Designing a minibinder against a bacterial SCP orthologue domain

The target is a bacterial SCP orthologue domain-containing protein from Actinomycetota.

Target sequence: MARRRIKQPDGAAAIAAVRASGLDSADEETLATASRYLLEELAERAPGNSVEVRVPPYGATQCIEGPRHTRGTPPNTVEMNPDTWFALATGELSWSQALAEAKVLASGTRADLSEVLPLF

Starting binder: SALRRLIRAIEPRQVRYYEGDRERFYRETIRQFREEGEFPDLSDEELREVLEEYWRRYEENYPYVR

In silico complex, binder last:
Amino acid sequence: MARRRIKQPDGAAAIAAVRASGLDSADEETLATASRYLLEELAERAPGNSVEVRVPPYGATQCIEGPRHTRGTPPNTVEMNPDTWFALATGELSWSQALAEAKVLASGTRADLSEVLPLF
Amino acid sequence: SALRRLIRAIEPRQVRYYEGDRERFYRETIRQFREEGEFPDLSDEELREVLEEYWRRYEENYPYVR
Repeated sequence: MARRRIKQPDGAAAIAAVRASGLDSADEETLATASRYLLEELAERAPGNSVEVRVPPYGATQCIEGPRHTRGTPPNTVEMNPDTWFALATGELSWSQALAEAKVLASGTRADLSEVLPLF
Repeated sequence: SALRRLIRAIEPRQVRYYEGDRERFYRETIRQFREEGEFPDLSDEELREVLEEYWRRYEENYPYVR
């Protein structure tokens, strides 16, 4: 399980700041903090090791209960850039729309975040 | 910033595809950007500097990379 590194007031402030500026104008370090905090929230709300969610270059986590990925088999992965991650986690973008617009790459039969998003 | 623009332009799977070979990541990403007309305002050396910053952040934040 991923360890909490970002305290709730700091994470909430980062999310609020990105919302206020908009993604196009978001400060890079503020978006990094918000991205990481949201990944920690995902892992806390849906603990598990069956799906890896990657948001380069800021972070990644494992989430969702189920069979673990073992070395030598394809993992269940969800990959996206930080703008997409923020939009999904805050409800600005739906999971199905993100897939339809090719903003998320979901690989593996269990790589589906529709039941755990949005987080805020 | 150039880093912010680059983060938005890189496809997520590119980082994973090259994750054992940062020099190849730099060369192939710059080649791709030139073919696509991305970042005409930056020299190859400037693009490389931004990619090095991107990779440093990726390594710091991806314990699964190794």

All structures and binding effects here are computed, and would need experiments to confirm them.

Problem: In the starting binder, our first parent, I7 in helix 1 rests against target P57, Y58 and P82, while loop residue Y64 touches target E52 and A60. What is the predicted verdict on I7Y/Y64K?

Solution: Strongly detrimental. No reliable bound structure emerges, so the parent stays. Tyrosine may be too bulky for the nonpolar patch that isoleucine occupies, although the loss of the Y64 ring could also matter.

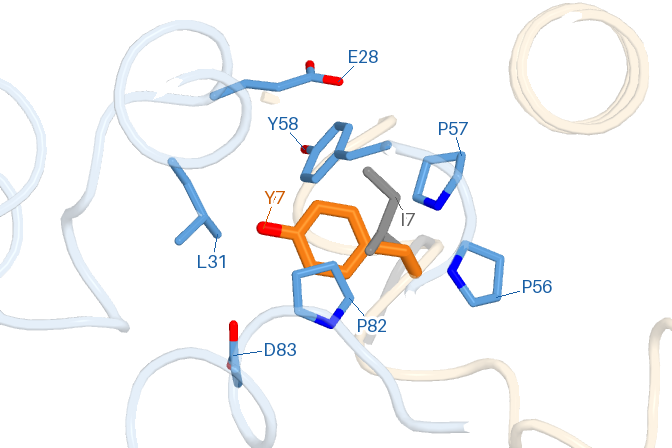
I7Y near target P57, Y58 and P82, with the old side chain gray, the new one orange and target residues blue. Dashes in these pictures mark polar contacts in a single prediction; the description keeps to bonds found in a majority of the models.

Problem: Binder P12, in a loop, lies against target P56, E79 and M80. Should we expect P12I, together with Y64H beside target E52 and A60, to leave binding intact or change it?

Solution: Expect a large change for the worse, with no trustworthy placement on the target. Proline restricts the backbone and may shape the turn into helix 2, but this step cannot separate the two changes.

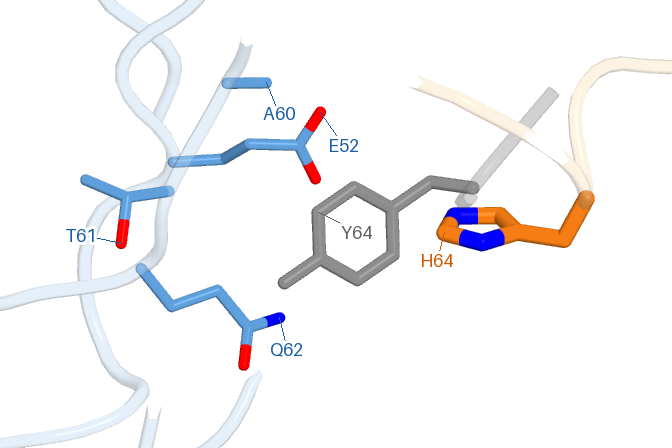
Y64H with target E52, A60, T61 and Q62.

Problem: Binder A2 in helix 1 and V15 in helix 2 make no lasting contact with the target. True or false: A2D/V15A and the parent are predicted to bind about equally?

Solution: False; the variant is predicted to bind far better and becomes the parent. Neither new residue holds a steady contact, yet binder P12 now reaches target L105, and binder R13 forms a salt bridge with target E79. The effect seems indirect, perhaps a subtle resettling of the helices, and cannot be credited to either change alone.

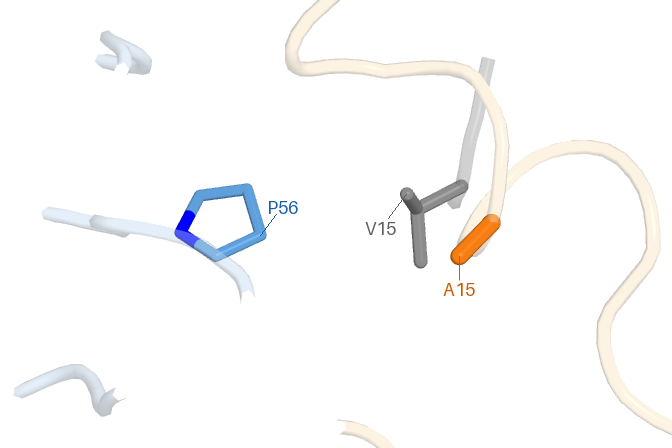
V15A with target P56.

Problem: Binder R13 in helix 2 pairs with target E79 and touches L105. Binder loop residue Y62 covers target R54, P56, P57, G59 and A60, hydrogen bonding to the V55 and G59 backbone. Does R13S/Y62F leave predicted affinity intact?

Solution: No, it drops sharply, and the complex cannot be modelled with confidence. Serine gives up the charge and phenylalanine the hydroxyl. A ring left against backbone polar groups without its hydrogen bonds may be costly.

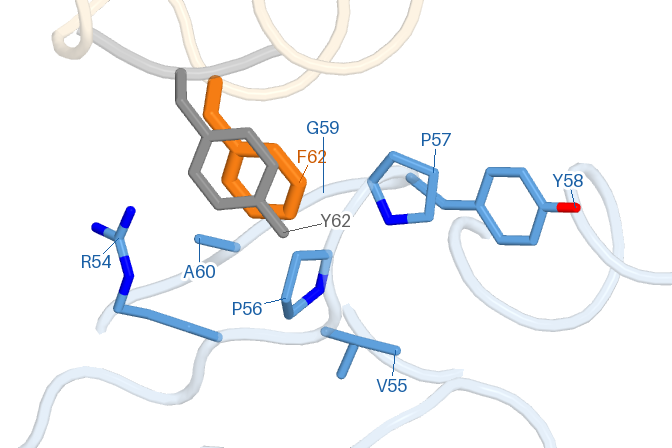
Y62F with target R54 through A60.

Problem: Binder R4 in helix 1 forms a salt bridge with target D83 and a hydrogen bond to the L23 backbone. Binder Y58 in helix 4 hydrogen bonds to target R54 and leans on P56. Is predicted binding worse or better with R4K/Y58D?

Solution: Much worse, with no convincing binding mode. Lysine keeps the charge but lacks arginine's spread of hydrogen-bond donors, and aspartate offers little to a proline ring. Either could be responsible.

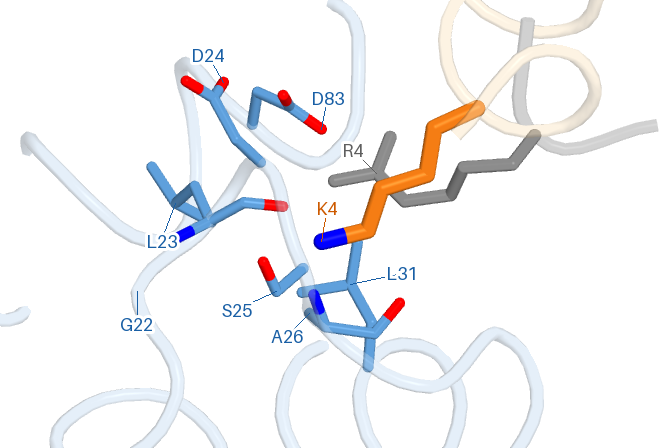
R4K with target L23, A26 and D83.

Problem: Binder N61 in helix 4 hydrogen bonds to the target P57 backbone and touches target Y58, while the binder's own Y58 meets target R54 and P56. How does Y58L/N61V affect modelled recognition?

Solution: Recognition suffers, and the parent stays. Binder L58 contacts target P56 and P57, and V61 contacts target Y58 and G59, but both hydrogen bonds disappear. Nonpolar contact apparently does not make up for them.

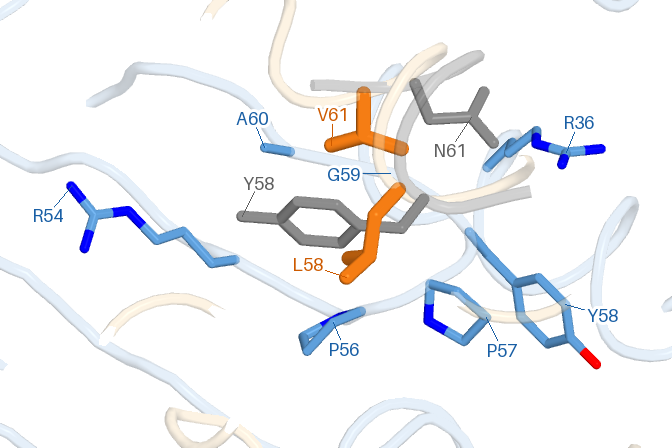
Y58L/N61V with target R54, P56, P57, Y58 and G59.

Problem: Binder Y54 in helix 4 sits on target P57, and binder Y62 spans the target stretch from R54 to A60. What is the predicted verdict on Y54W/Y62M?

Solution: Detrimental. W54 reaches both target P56 and P57, and M62 covers much of the old surface without tyrosine's hydrogen bonds. Binder R4 and R8 gain contacts, but salt bridges from binder R13 to target E79 and binder R57 to target E29 break, which may outweigh those gains.

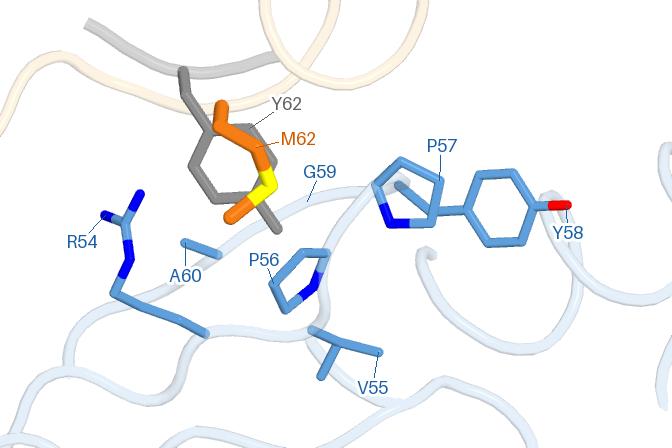
Y62M with target R54 through A60.

Problem: Binder loop residue E11 only grazes target L105, whereas Y62 lies across target P56, P57 and G59. Should we expect E11L/Y62Q to preserve binding or alter it?

Solution: Expect it to become much worse, with no dependable bound arrangement. Flexible, polar glutamine may be a poor cover for the prolines, though leucine's share of the loss is unknown.

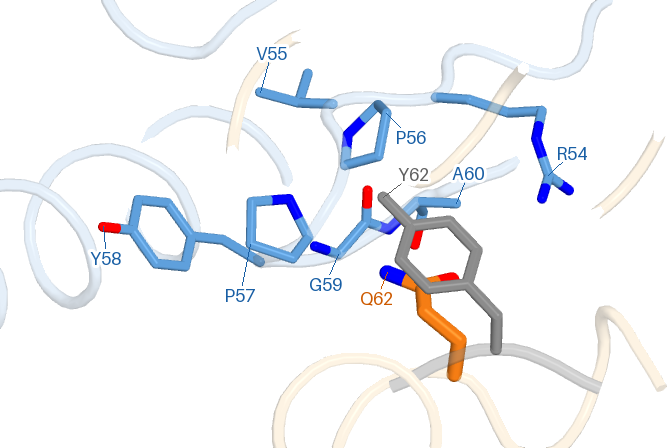
Y62Q with target R54 through A60.

Problem: Binder R16 in helix 2 pairs with target E79, despite lying against the positively charged target R54. Binder R4 holds target D83 and L23. True or false: R4Y/R16N is predicted to bind about as well as the parent?

Solution: False; predicted binding is far worse, and no clear complex forms. Removing two salt bridges probably costs more than any relief from repulsion near target R54.

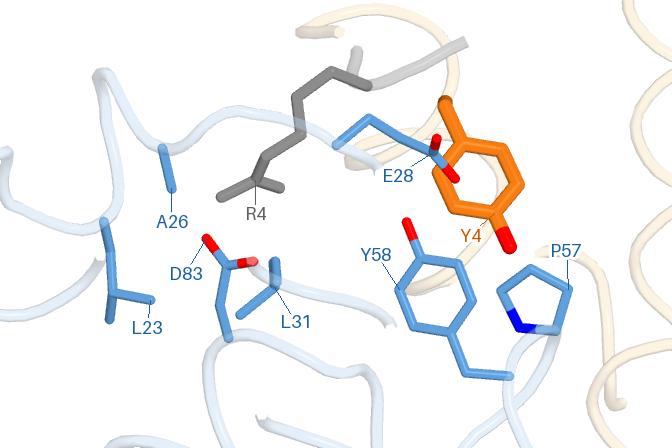
R4Y with target L23, A26, E28 and D83.

Problem: Along helix 1, binder R4 engages target D83 and L23, and I7 meets target P57, Y58 and P82. Does R4E/I7R keep the predicted affinity?

Solution: No, it falls steeply, leaving the binder's position uncertain. Both changes look mismatched: glutamate would face an aspartate, and arginine would bring charge to a largely nonpolar patch.

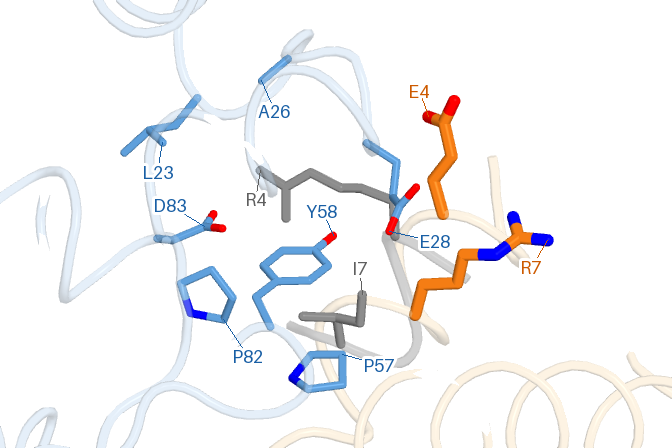
R4E/I7R with target P57, Y58, P82 and D83.

Problem: R4I/E11T replaces the binder arginine that bonds to target D83 and L23, and the glutamate that brushes target L105. Is predicted binding worse or better?

Solution: Far worse, and the binder shifts. I4 touches target E28, and T11 has no stable contact. Binder R8 trades its salt bridge with target D24 for backbone hydrogen bonds to L23 and D24, while binder R13 loses its E79 salt bridge and L105 contact. This suggests that R4 helps position the whole binder.

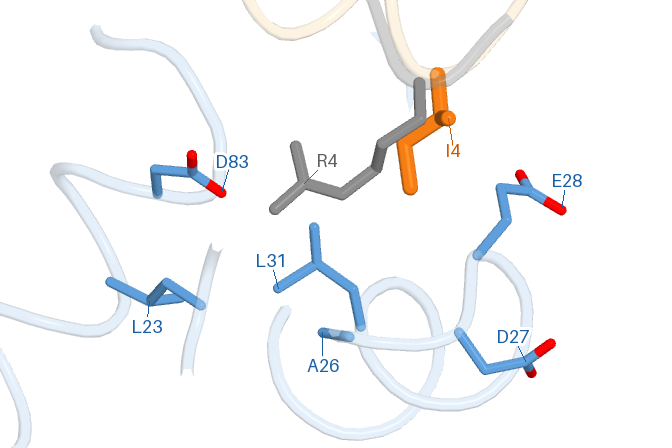
R4I with target L23, A26, E28 and D83.

Problem: Binder P12 nestles against target E79, M80 and L105. Binder R57 in helix 4 forms salt bridges with target E28 and E29 and touches P57. What does P12I/R57H do to modelled recognition?

Solution: Recognition suffers badly, with no credible docked structure. Histidine is shorter and mostly uncharged, so it probably cannot bridge the glutamates. P12I has now fared poorly in two pairings, though it has not been tested alone.

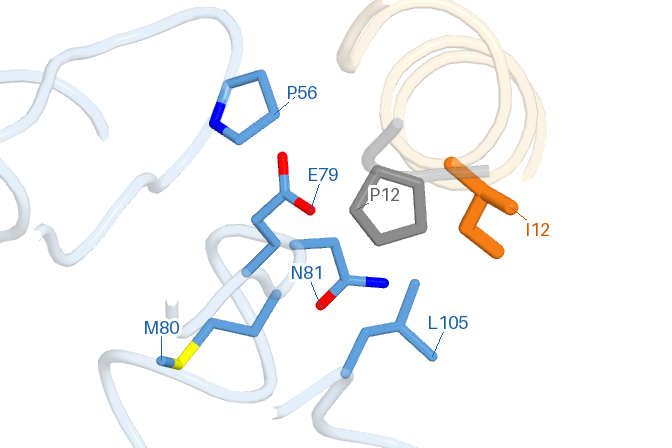
P12I with target P56, E79, M80 and L105.

Problem: Binder Y62 still hydrogen bonds to the target V55 and G59 backbone, while Y64 has no persistent contact in this parent. What is the predicted verdict on Y62V/Y64P?

Solution: Beneficial, and this variant becomes the parent. V62 keeps contact with target P56, P57 and G59, and P64 just brushes target R54. Tyrosine's hydrogen bonds are gone, but the binder P63 backbone gains one to target R54, and binder R4 gains one to the target A26 backbone. A compact residue and an extra proline may together settle the loop into a better fit.

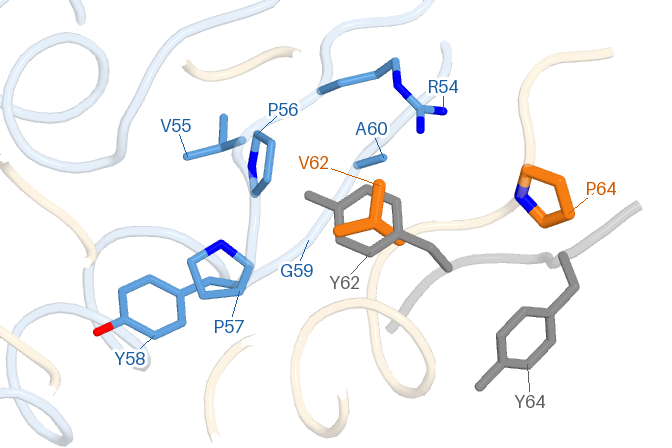
Y62V/Y64P with target R54, P56, P57 and G59.

Problem: Binder R13 contacts target E79 and L105, and V65 in the terminal loop touches target R54. Should we expect R13S/V65F to leave binding intact or change it?

Solution: Expect it to stay about the same, so the parent is kept. S13 barely reaches its old partners, while F65 contacts target R54 and T77. Either the R13 salt bridge is dispensable here or the new ring compensates. This casts some suspicion on Y62F in the earlier R13S/Y62F step, although that parent differed.

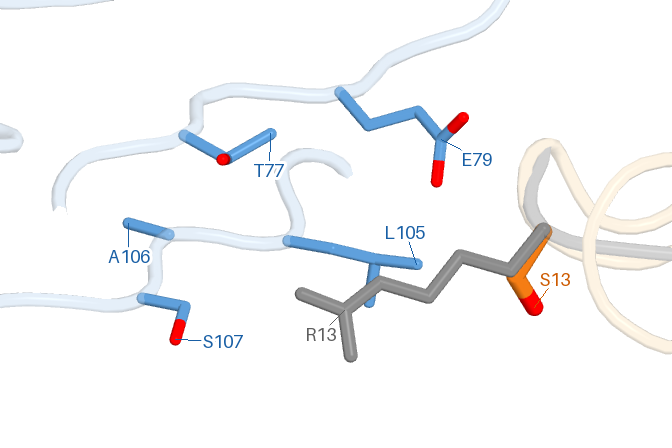
R13S with target E79 and L105.

Problem: Binder R4 now bonds to target D83 and the L23 and A26 backbone, and binder N61 to the target P57 backbone. True or false: R4M/N61L and the parent are predicted to bind about equally?

Solution: False; the variant is predicted to bind far worse and finds no well-defined position. Both replacements roughly preserve size, so the missing charge and hydrogen bonds are the likelier cause.

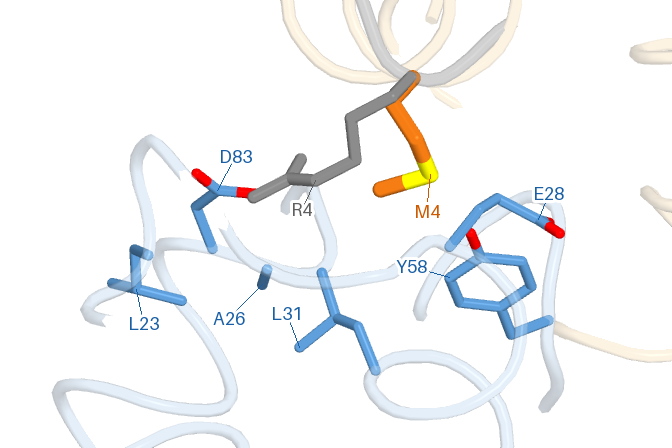
R4M with target L23, A26 and D83.

Problem: Binder R4 pairs with target D83, and binder R57 with target E28 and E29. Does predicted affinity survive R4V/R57V?

Solution: No, it drops heavily. V4 touches target E28, and V57 touches target P57 and Y58, but the arginines' salt bridges vanish, as does the binder N61 hydrogen bond. Small nonpolar residues seem ill suited to this acidic surface.

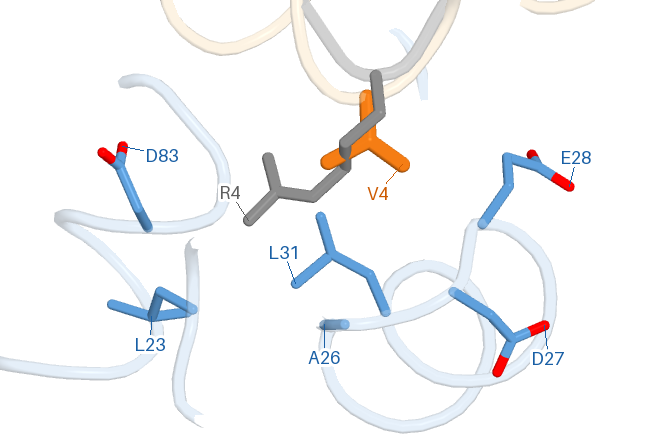
R4V with target L23, A26, E28 and D83.

The best design carries A2D/V15A/Y62V/Y64P. It has a confidently modelled interface and is predicted to bind far better than the start.

Final binder: SDLRRLIRAIEPRQARYYEGDRERFYRETIRQFREEGEFPDLSDEELREVLEEYWRRYEENVPPVR

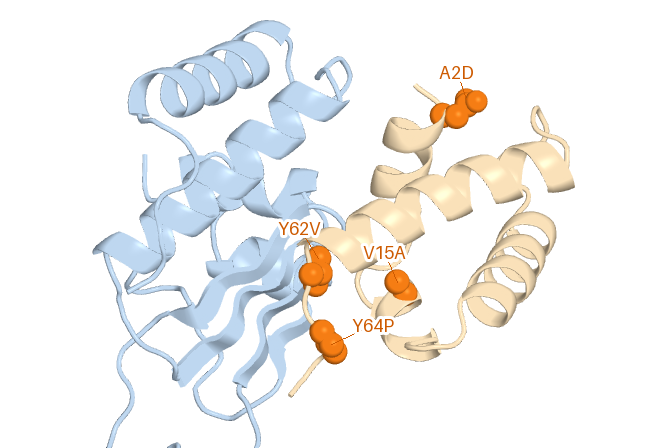
The final complex, with the target pale blue, the binder pale orange and side chains that differ from the start as orange spheres.

The predictions favor arginines facing the target's acidic residues: binder R4 at D83, R8 at D24 and D83, R57 at E28 and E29, and R16 at E79. Every variant replacing R4 fares far worse, even with lysine, whereas R13 appears more negotiable. Because changes came in pairs, these individual roles remain inferences.

Around target P56 and P57, the predictions favor nonpolar contact from binder I7, Y54 and V62, with hydrogen bonds from binder Y58 and N61. They also favor keeping P12 against target M80 and L105, pairing V62 with P64, and pairing D2 with A15 away from direct contact. They disfavor bulk or charge at binder position 7, and trading the salt bridges and hydrogen bonds at positions 4, 57, 58 and 61 for nonpolar contact alone.